The target is a DUF4351 domain-containing protein from Archangiaceae, possibly a single domain of it.

Target sequence: MRSYGEELIEQGRQQGLEQGLVRGREEGLARGRAESLLRILALRGIHVEEGARQRILDCTDVDTLDGWFDRALQATTLSEVLDGGAHASRRKDS

The starting design, an 84-residue minibinder: SEEEEEEEEALEGALELEKKMKELVEEAFAAGLSAEEIIRKVMRLIDENVETKRMAEIVNEMFLELLEEILRRDEERKAAEAAQ

Folding the sequences together gives this model.
Amino acid sequence: MRSYGEELIEQGRQQGLEQGLVRGREEGLARGRAESLLRILALRGIHVEEGARQRILDCTDVDTLDGWFDRALQATTLSEVLDGGAHASRRKDS
Amino acid sequence: SEEEEEEEEALEGALELEKKMKELVEEAFAAGLSAEEIIRKVMRLIDENVETKRMAEIVNEMFLELLEEILRRDEERKAAEAAQ
């Protein structure tokens, strides 16, 4: 005889497995975007210090990565890539 | 084993996707698209076709190599145009 509690445990296990598979795929894709960004910066001769490298590799926000990517194709410095949008909107009084 | 089967399936899917990525790049250059446009199209194709973490890892290595090629060809195209 199976209790109601055992049914809830099995449902939770199945949901956890599904969420793990989705998270794994998303993590893999985000890592690829971060590595592509670093490769572009290297190919363009833009120095990326260790802290910034880790910040990029640890980023899982696709919108942030896409913004950095857009600027990386035209920038000449790392600051223009990572801070360009923020600088344009914040520099007057911040 | 299940692990070997998962690896084989991910590799098979990645190889099929790589072929599509290379075809897309050739078509995009022939159409005169910018490097940024070509790279974005390839990234979208990857997002739409990668199903697992392992496949993403394999495809990412393929994409890094293709990215270098795209940027190099774009520079060659710009240099040739400027020489005219």
């Amino acid at each position: 005889m199976r209790s109601y509690g055992e049914e809830l445990i099995e449902q939770g296990r199945q949901q956890g497995l599904e969420q793990g598979l989705v998270r794994g795929r998303e993590e893999g894709l985000a890592r690829g975007r971060a590595e592509s960004l670093l490769r572009i910066l290297a190919l363009r001769g833009i120095h990326v210090e260790e802290g910034a490298r880790q910040r990029i590799l640890d980023c899982t926000d696709v919108d942030t990565l896409d913004g950095w990517f857009d600027r990386a194709l035209q920038a000449t410095t790392l600051s223009e890539v990572l801070d360009g949008g923020a600088h344009a909107s914040r520099r007057k009084d911040s | 084993s299940e692990e070997e089967e998962e690896e084989e399936e991910a590799l098979e899917g990645a190889l099929e996707l790589e072929k599509k990525m290379k075809e897309l790049v050739e078509e995009a250059f022939a159409a005169g698209l910018s490097a940024e446009e070509i790279i974005r199209k390839v990234m979208r194709l990857i997002d739409e076709n990668v199903e697992t973490k392992r496949m993403a890892e394999i495809v990412n290595e393929m994409f890094l190599e293709l990215l270098e090629e795209i940027l190099r060809r774009d520079e060659e195209r710009k240099a040739a145009e400027a020489a005219q």

The binder rests its second and third helices, and their connecting loop, against a helical target surface. Helix 2 meets target Arg33, Phe69, Asp70 and Leu73, the loop meets Arg25 and Leu29, and helix 3 runs from Gly24 to Leu43. All structures and outcomes here are computed predictions of the interface, not measurements.

Round 1. Binder Met43, in helix 2, touches target Arg33 and Phe69, while Met71's future site, Leu71 in helix 3, grazes target Ile40, Leu43 and Leu73. What does p.Met43Phe/p.Leu71Met do?

Result: Computed binding goes up, making this the current lead. Phe43 adds target Ser36 to its contacts, and Met71 settles against target Leu43 and Leu73. Fuller hydrophobic packing probably helps, though either edit could be responsible.

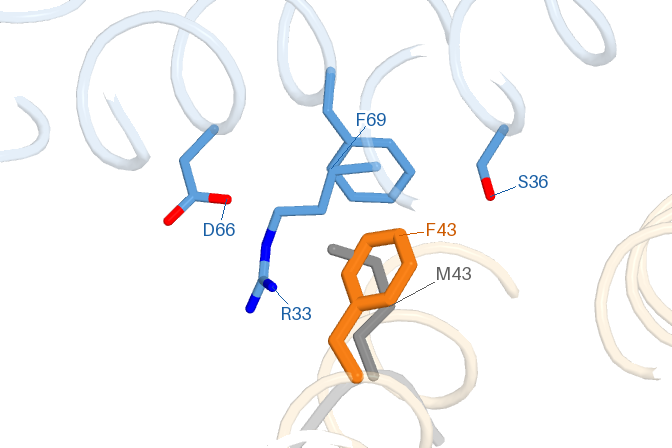
Edit p.Met43Phe beside target Arg33, Ser36 and Phe69, with the old side chain gray, the new one orange and target residues blue. Here and below, any dashes link polar atoms that lie close in one sampled model; the text goes by what most predictions agree on, which may be fewer bonds.

Round 2. In helix 2, binder Glu36 touches target Leu73 near the like-charged Asp70. In helix 3, binder Glu68 touches target Leu43 and salt-bridges Arg39. How does p.Glu36Trp/p.Glu68Ser fare?

Result: It comes out behind in the prediction. Trp36 gains target Phe69, but Ser68 only hydrogen-bonds to target Arg39, and binder Arg40 loses its bridge to Asp70. The lost charge pairing may outweigh the added packing.

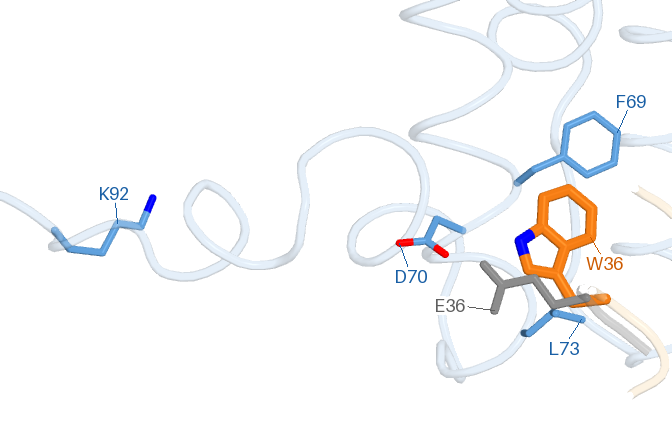
Edit p.Glu36Trp near target Phe69, Asp70 and Leu73.

Round 3. Along helix 2, binder Arg40 touches target Phe69 and salt-bridges Asp70, while binder Asp47 bridges target Arg33 and makes a backbone hydrogen bond to Arg25. What follows from p.Arg40Glu/p.Asp47Glu?

Result: Computed binding holds level, and the lead stays. Glu47 preserves both interactions, while Glu40 has no lasting contact, suggesting that binder Arg40 is dispensable.

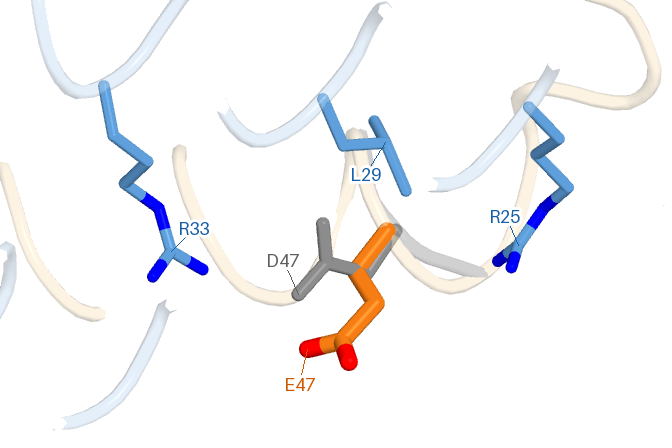
Edit p.Asp47Glu near target Arg25, Leu29 and Arg33.

Round 4. Binder Glu36 sits by target Asp70 and Leu73, and binder Leu64, in helix 3, lies against target Glu35 and Arg39. What about p.Glu36Gln/p.Leu64Phe?

Result: The pair is predicted to weaken binding greatly. Gln36 hydrogen-bonds to target Asp70, but Phe64 trades target Arg39 for Ser36, and binder Glu68 stops packing against Arg39. The rigid ring may fit poorly.

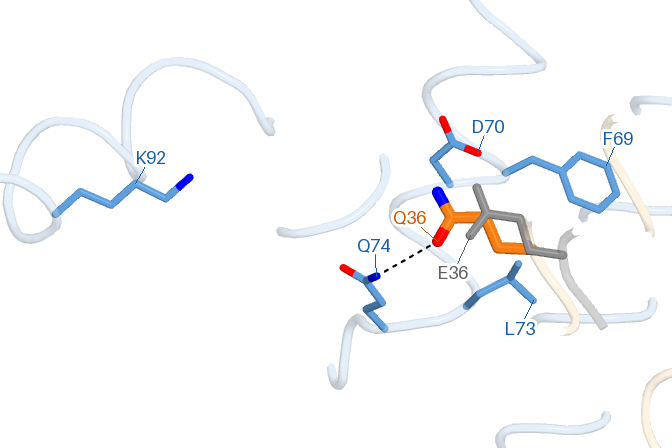
Edit p.Glu36Gln near target Phe69, Asp70 and Leu73.

Round 5. Binder Ile46, in helix 2, only brushes target Leu29, and binder Glu36 still neighbors target Asp70 and Leu73. Where does p.Glu36Asn/p.Ile46Val land?

Result: Computed binding goes down. Asn36 keeps target Leu73 without the charge clash, and Val46 still brushes Leu29, so the contacts leave this drop unexplained.

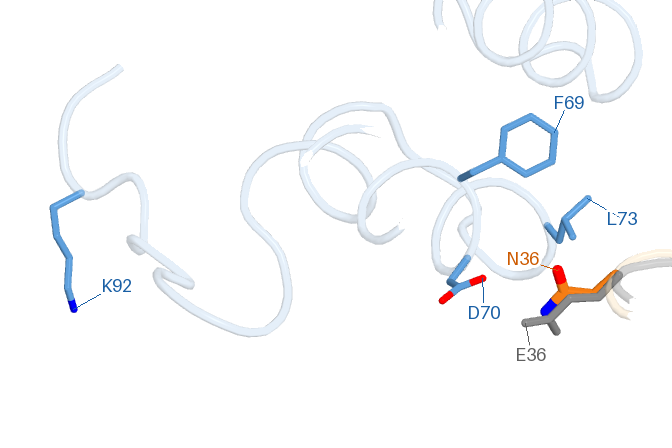
Edit p.Glu36Asn near target Phe69, Asp70 and Leu73.

Round 6. Binder Arg40 and Glu68 form salt bridges with target Asp70 and Arg39, respectively. What happens when p.Arg40Ala/p.Glu68Asp shortens both?

Result: The prediction is about even, so neither edit is kept. Ala40 falls out of steady contact, while Asp68 gives up target Leu43 but retains the Arg39 bridge. Here, charge at binder position 68 seems more useful than length.

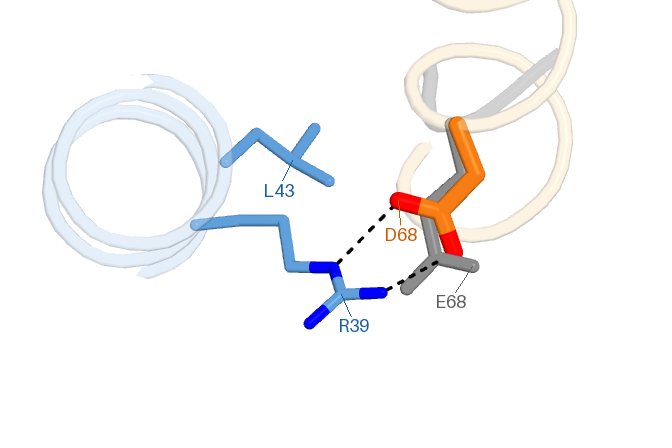
Edit p.Glu68Asp near target Arg39 and Leu43.

Round 7. Binder Glu36 rests on target Leu73, and binder Glu68 on target Arg39 and Leu43. How do the small side chains of p.Glu36Ser/p.Glu68Ala perform?

Result: They are predicted to diminish binding. Ser36 scarcely reaches target Asp70 and Leu73, and Ala68 merely grazes target Leu43. Lost packing and the missing salt bridge could both contribute.

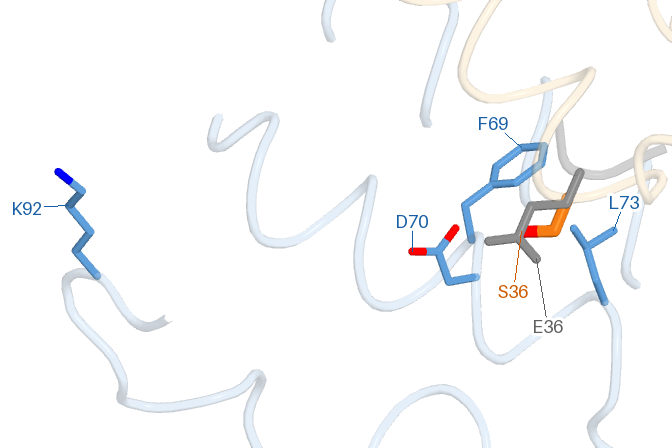
Edit p.Glu36Ser near target Phe69, Asp70 and Leu73.

Round 8. In the loop, binder Val50 touches target Leu29 and makes a backbone hydrogen bond to Arg25. Binder Ala56, in helix 3, sits against target Gly28. What comes of p.Val50Glu/p.Ala56Gly?

Result: Computed binding goes down sharply, and the binder can no longer be placed reliably. New contacts are therefore unknown, but a charge may suit target Leu29 poorly, and glycine could loosen the helix.

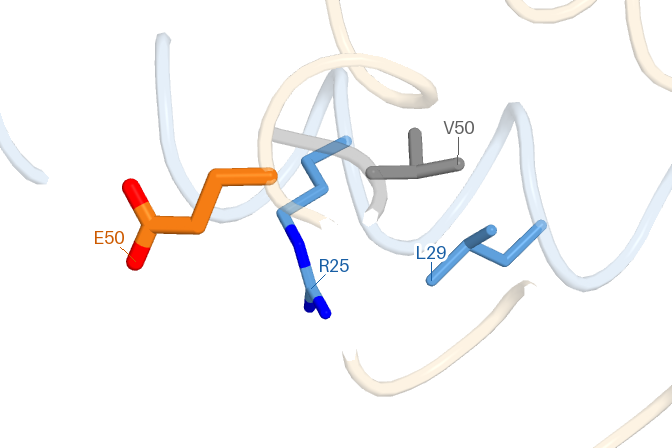
Edit p.Val50Glu near target Arg25 and Leu29, with the variant overlaid on the earlier design's pose.

Round 9. Within helix 3, binder Lys53 touches target Gly24, and binder Leu67 nestles against target Ser36, Arg39 and Ile40. How does p.Lys53His/p.Leu67Glu compare?

Result: It comes out far behind in the prediction. His53 still touches target Gly24, while Glu67 hydrogen-bonds to target Ser36 but loses Arg39. Pressing a charge against target Ile40 is a plausible cost.

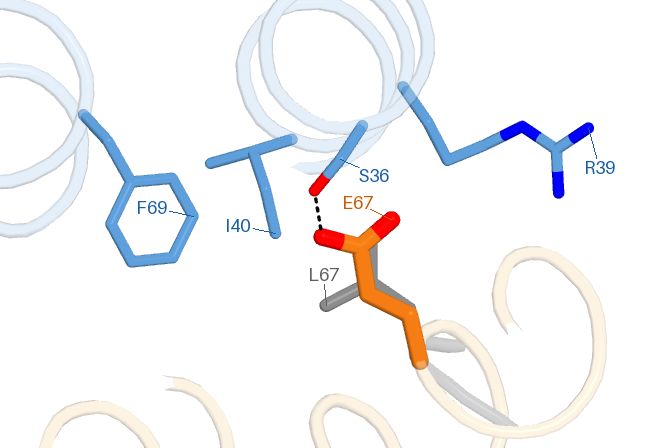
Edit p.Leu67Glu near target Ser36, Arg39 and Ile40.

Round 10. Binder Thr52, in the loop, lightly touches target Arg25, while binder Glu36 remains near target Asp70. What does p.Glu36Gln/p.Thr52Ser bring?

Result: Computed binding is essentially unchanged, and the lead stands. Ser52 keeps the light touch, and Gln36 again hydrogen-bonds to target Asp70. Since glutamine is tolerated here, binder Phe64 is the likelier cause of the drop in round 4.

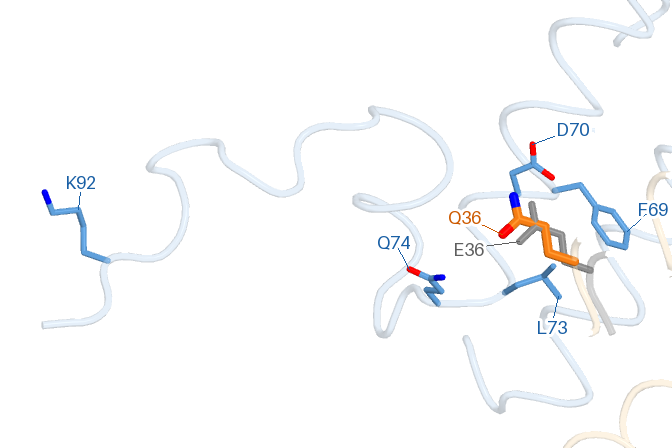
Edit p.Glu36Gln beside target Asp70, Leu73 and Gln74.

Round 11. Binder Arg40 contacts target Phe69 and Asp70, and binder Leu64 contacts target Glu35 and Arg39. What is the effect of p.Arg40Tyr/p.Leu64Arg?

Result: It is predicted to weaken binding. Tyr40 packs against target Asp66 and Phe69 and hydrogen-bonds to the Asp66 backbone, but Arg64 finds no stable partner. Given the earlier tolerance at binder position 40, lost leucine packing seems the likelier cause.

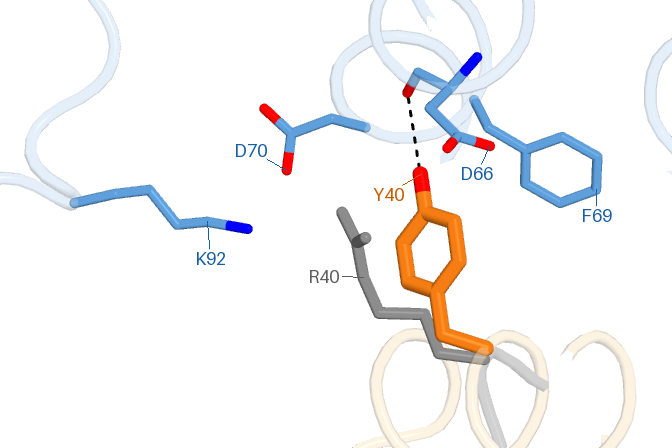
Edit p.Arg40Tyr near target Asp66, Phe69 and Asp70.

Round 12. Binder Val50 lies against target Arg25 and Leu29, and binder Arg40 pairs with target Asp70. How does p.Arg40Asn/p.Val50Lys turn out?

Result: Computed binding goes down steeply, with no trustworthy placement of the binder. Both charges tried at binder position 50 now accompany this outcome, hinting that it needs a nonpolar side chain, although neither was tested alone.

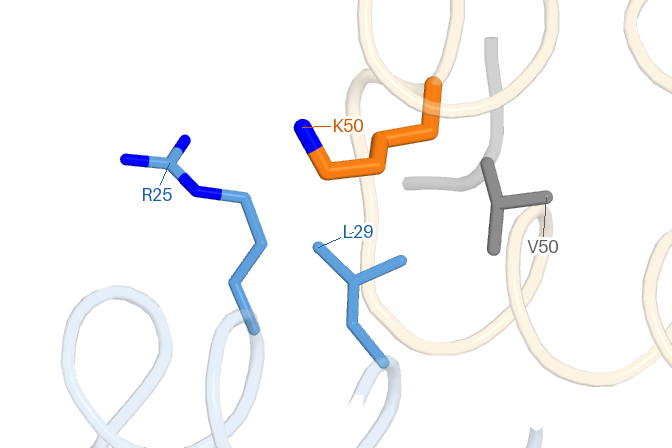
Edit p.Val50Lys near target Arg25 and Leu29.

Round 13. Binder Glu36 touches target Leu73 beside Asp70, and binder Leu67 touches target Ser36, Arg39 and Ile40. What happens with p.Glu36Arg/p.Leu67Ile?

Result: The pair is predicted to boost binding and becomes the current lead. Arg36 lies against target Phe69 and Leu73, with no salt bridge to Asp70, and Ile67 keeps target Ser36 and Ile40. Binder Met71 gains target Ile40 and Arg44, and binder Leu64 adds a backbone hydrogen bond to target Arg39. Better seating of both helices may explain the gain, which neither edit can claim alone.

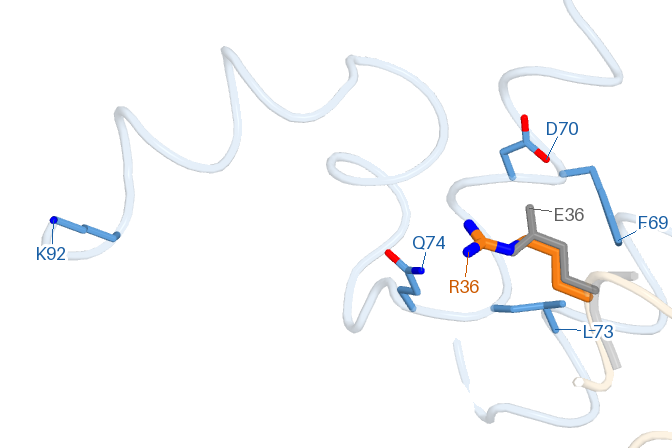
Edit p.Glu36Arg near target Phe69, Asp70 and Leu73.

Round 14. Binder Leu64 now touches target Glu35, Ser36 and Arg39, while binder Glu68 touches only target Leu43. What do the aromatic rings of p.Leu64Tyr/p.Glu68Trp do?

Result: The variant comes out far behind in the prediction. Trp68 keeps target Leu43, and Tyr64 adds a hydrogen bond to target Arg39 but leaves Glu35 and Ser36. The rings may match this surface less well.

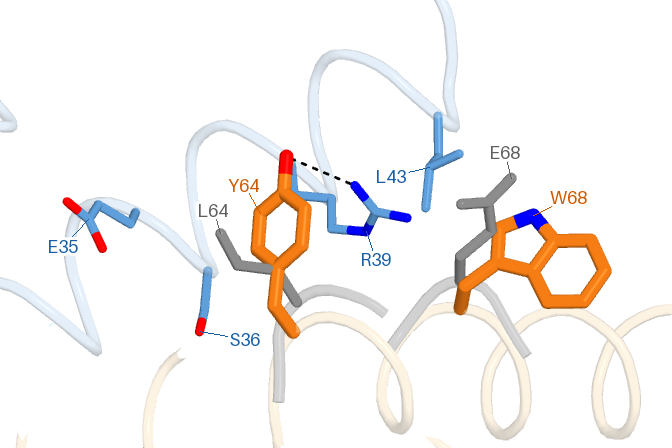
Edits p.Leu64Tyr/p.Glu68Trp near target Glu35, Ser36, Arg39 and Leu43.

Round 15. Binder Phe43 touches target Arg33, Ser36 and Phe69, and binder Asp47 pairs with target Arg33 and Arg25. How does p.Phe43Ile/p.Asp47Gln fare?

Result: It is predicted to diminish binding markedly. Ile43 loses target Ser36, and Gln47 keeps the backbone bond to Arg25 but offers Arg33 only a hydrogen bond. Reduced packing, the lost charge or both may be responsible.

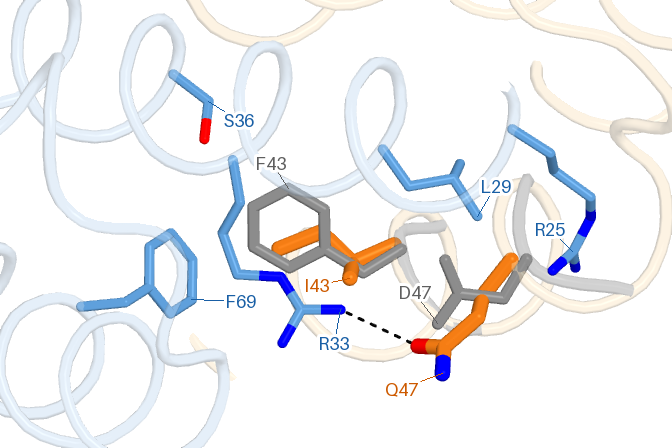
Edits p.Phe43Ile/p.Asp47Gln near target Arg25, Arg33, Ser36 and Phe69.

Round 16. Binder Asn60, in helix 3, touches target Gly32 and hydrogen-bonds to the Gly28 backbone, while binder Leu64 spans target Glu35, Ser36 and Arg39. What about p.Asn60Val/p.Leu64Asp?

Result: Computed binding goes down a long way. Val60 keeps target Gly32 but loses the hydrogen bond. Asp64 hydrogen-bonds to target Ser36 and touches Arg39, yet loses Glu35 and the backbone bond. The new polar contact apparently cannot offset these losses.

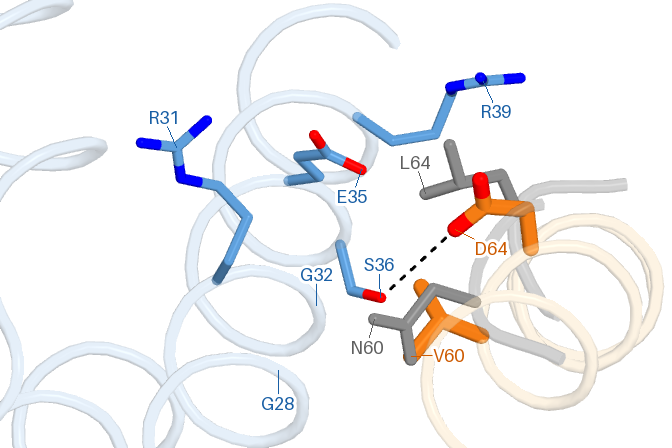
Edits p.Asn60Val/p.Leu64Asp near target Gly28, Gly32, Glu35, Ser36 and Arg39.

Round 17. Binder Lys53 rests on target Gly24, and binder Leu64 on target Glu35, Ser36 and Arg39. Where does p.Lys53Val/p.Leu64Met land?

Result: It is predicted to weaken binding substantially. Both new residues keep their packing partners, though the backbone bond to target Arg39 disappears and binder Arg36 leaves target Phe69. These modest shifts do not fully explain so large a drop.

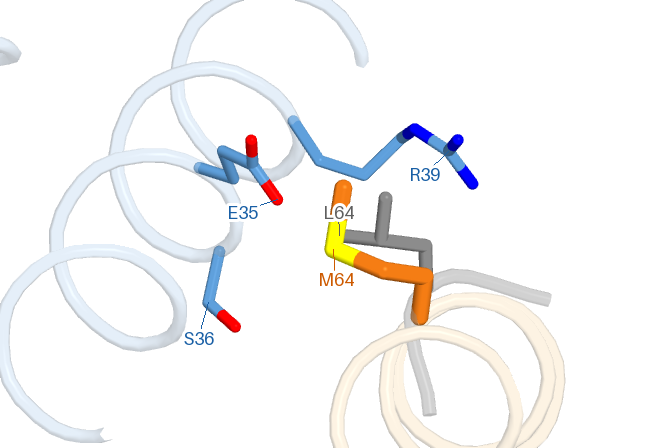
Edit p.Leu64Met near target Glu35, Ser36 and Arg39.

The best design is the lead from round 13, carrying p.Glu36Arg/p.Met43Phe/p.Leu67Ile/p.Leu71Met. It comes out far ahead of the start in the prediction, with a confidently modelled interface.

Final sequence: SEEEEEEEEALEGALELEKKMKELVEEAFAAGLSAREIIRKVFRLIDENVETKRMAEIVNEMFLELIEEIMRRDEERKAAEAAQ

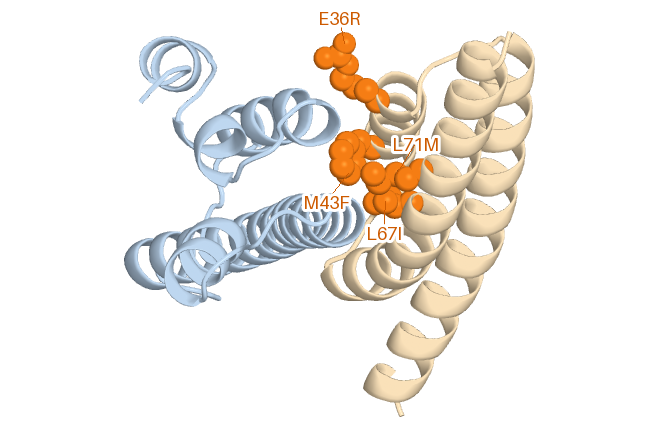
The final complex, with the target pale blue, the binder pale orange and side chains differing from the start as orange spheres.

What does this target want? Because edits came in pairs, each preference is an inference. On binder helix 2, the predictions favor Arg36 across target Phe69 and Leu73, Phe43 against target Arg33, Ser36 and Phe69, and an acid at position 47 facing Arg33. Binder position 40 appears flexible, while the loop favors Val50 against target Leu29.

On binder helix 3, they favor Lys53, a small Ala56 and a hydrogen-bonding Asn60 along the target's glycines, followed by Leu64, Ile67 and Met71 over the stretch from target Glu35 to Arg44. An acid at binder position 68 also seems preferred, although its salt bridge is absent from the final model. The predictions argue against charges at binder positions 50 and 67, and against replacing binder Leu64, since every variant that did so fell behind.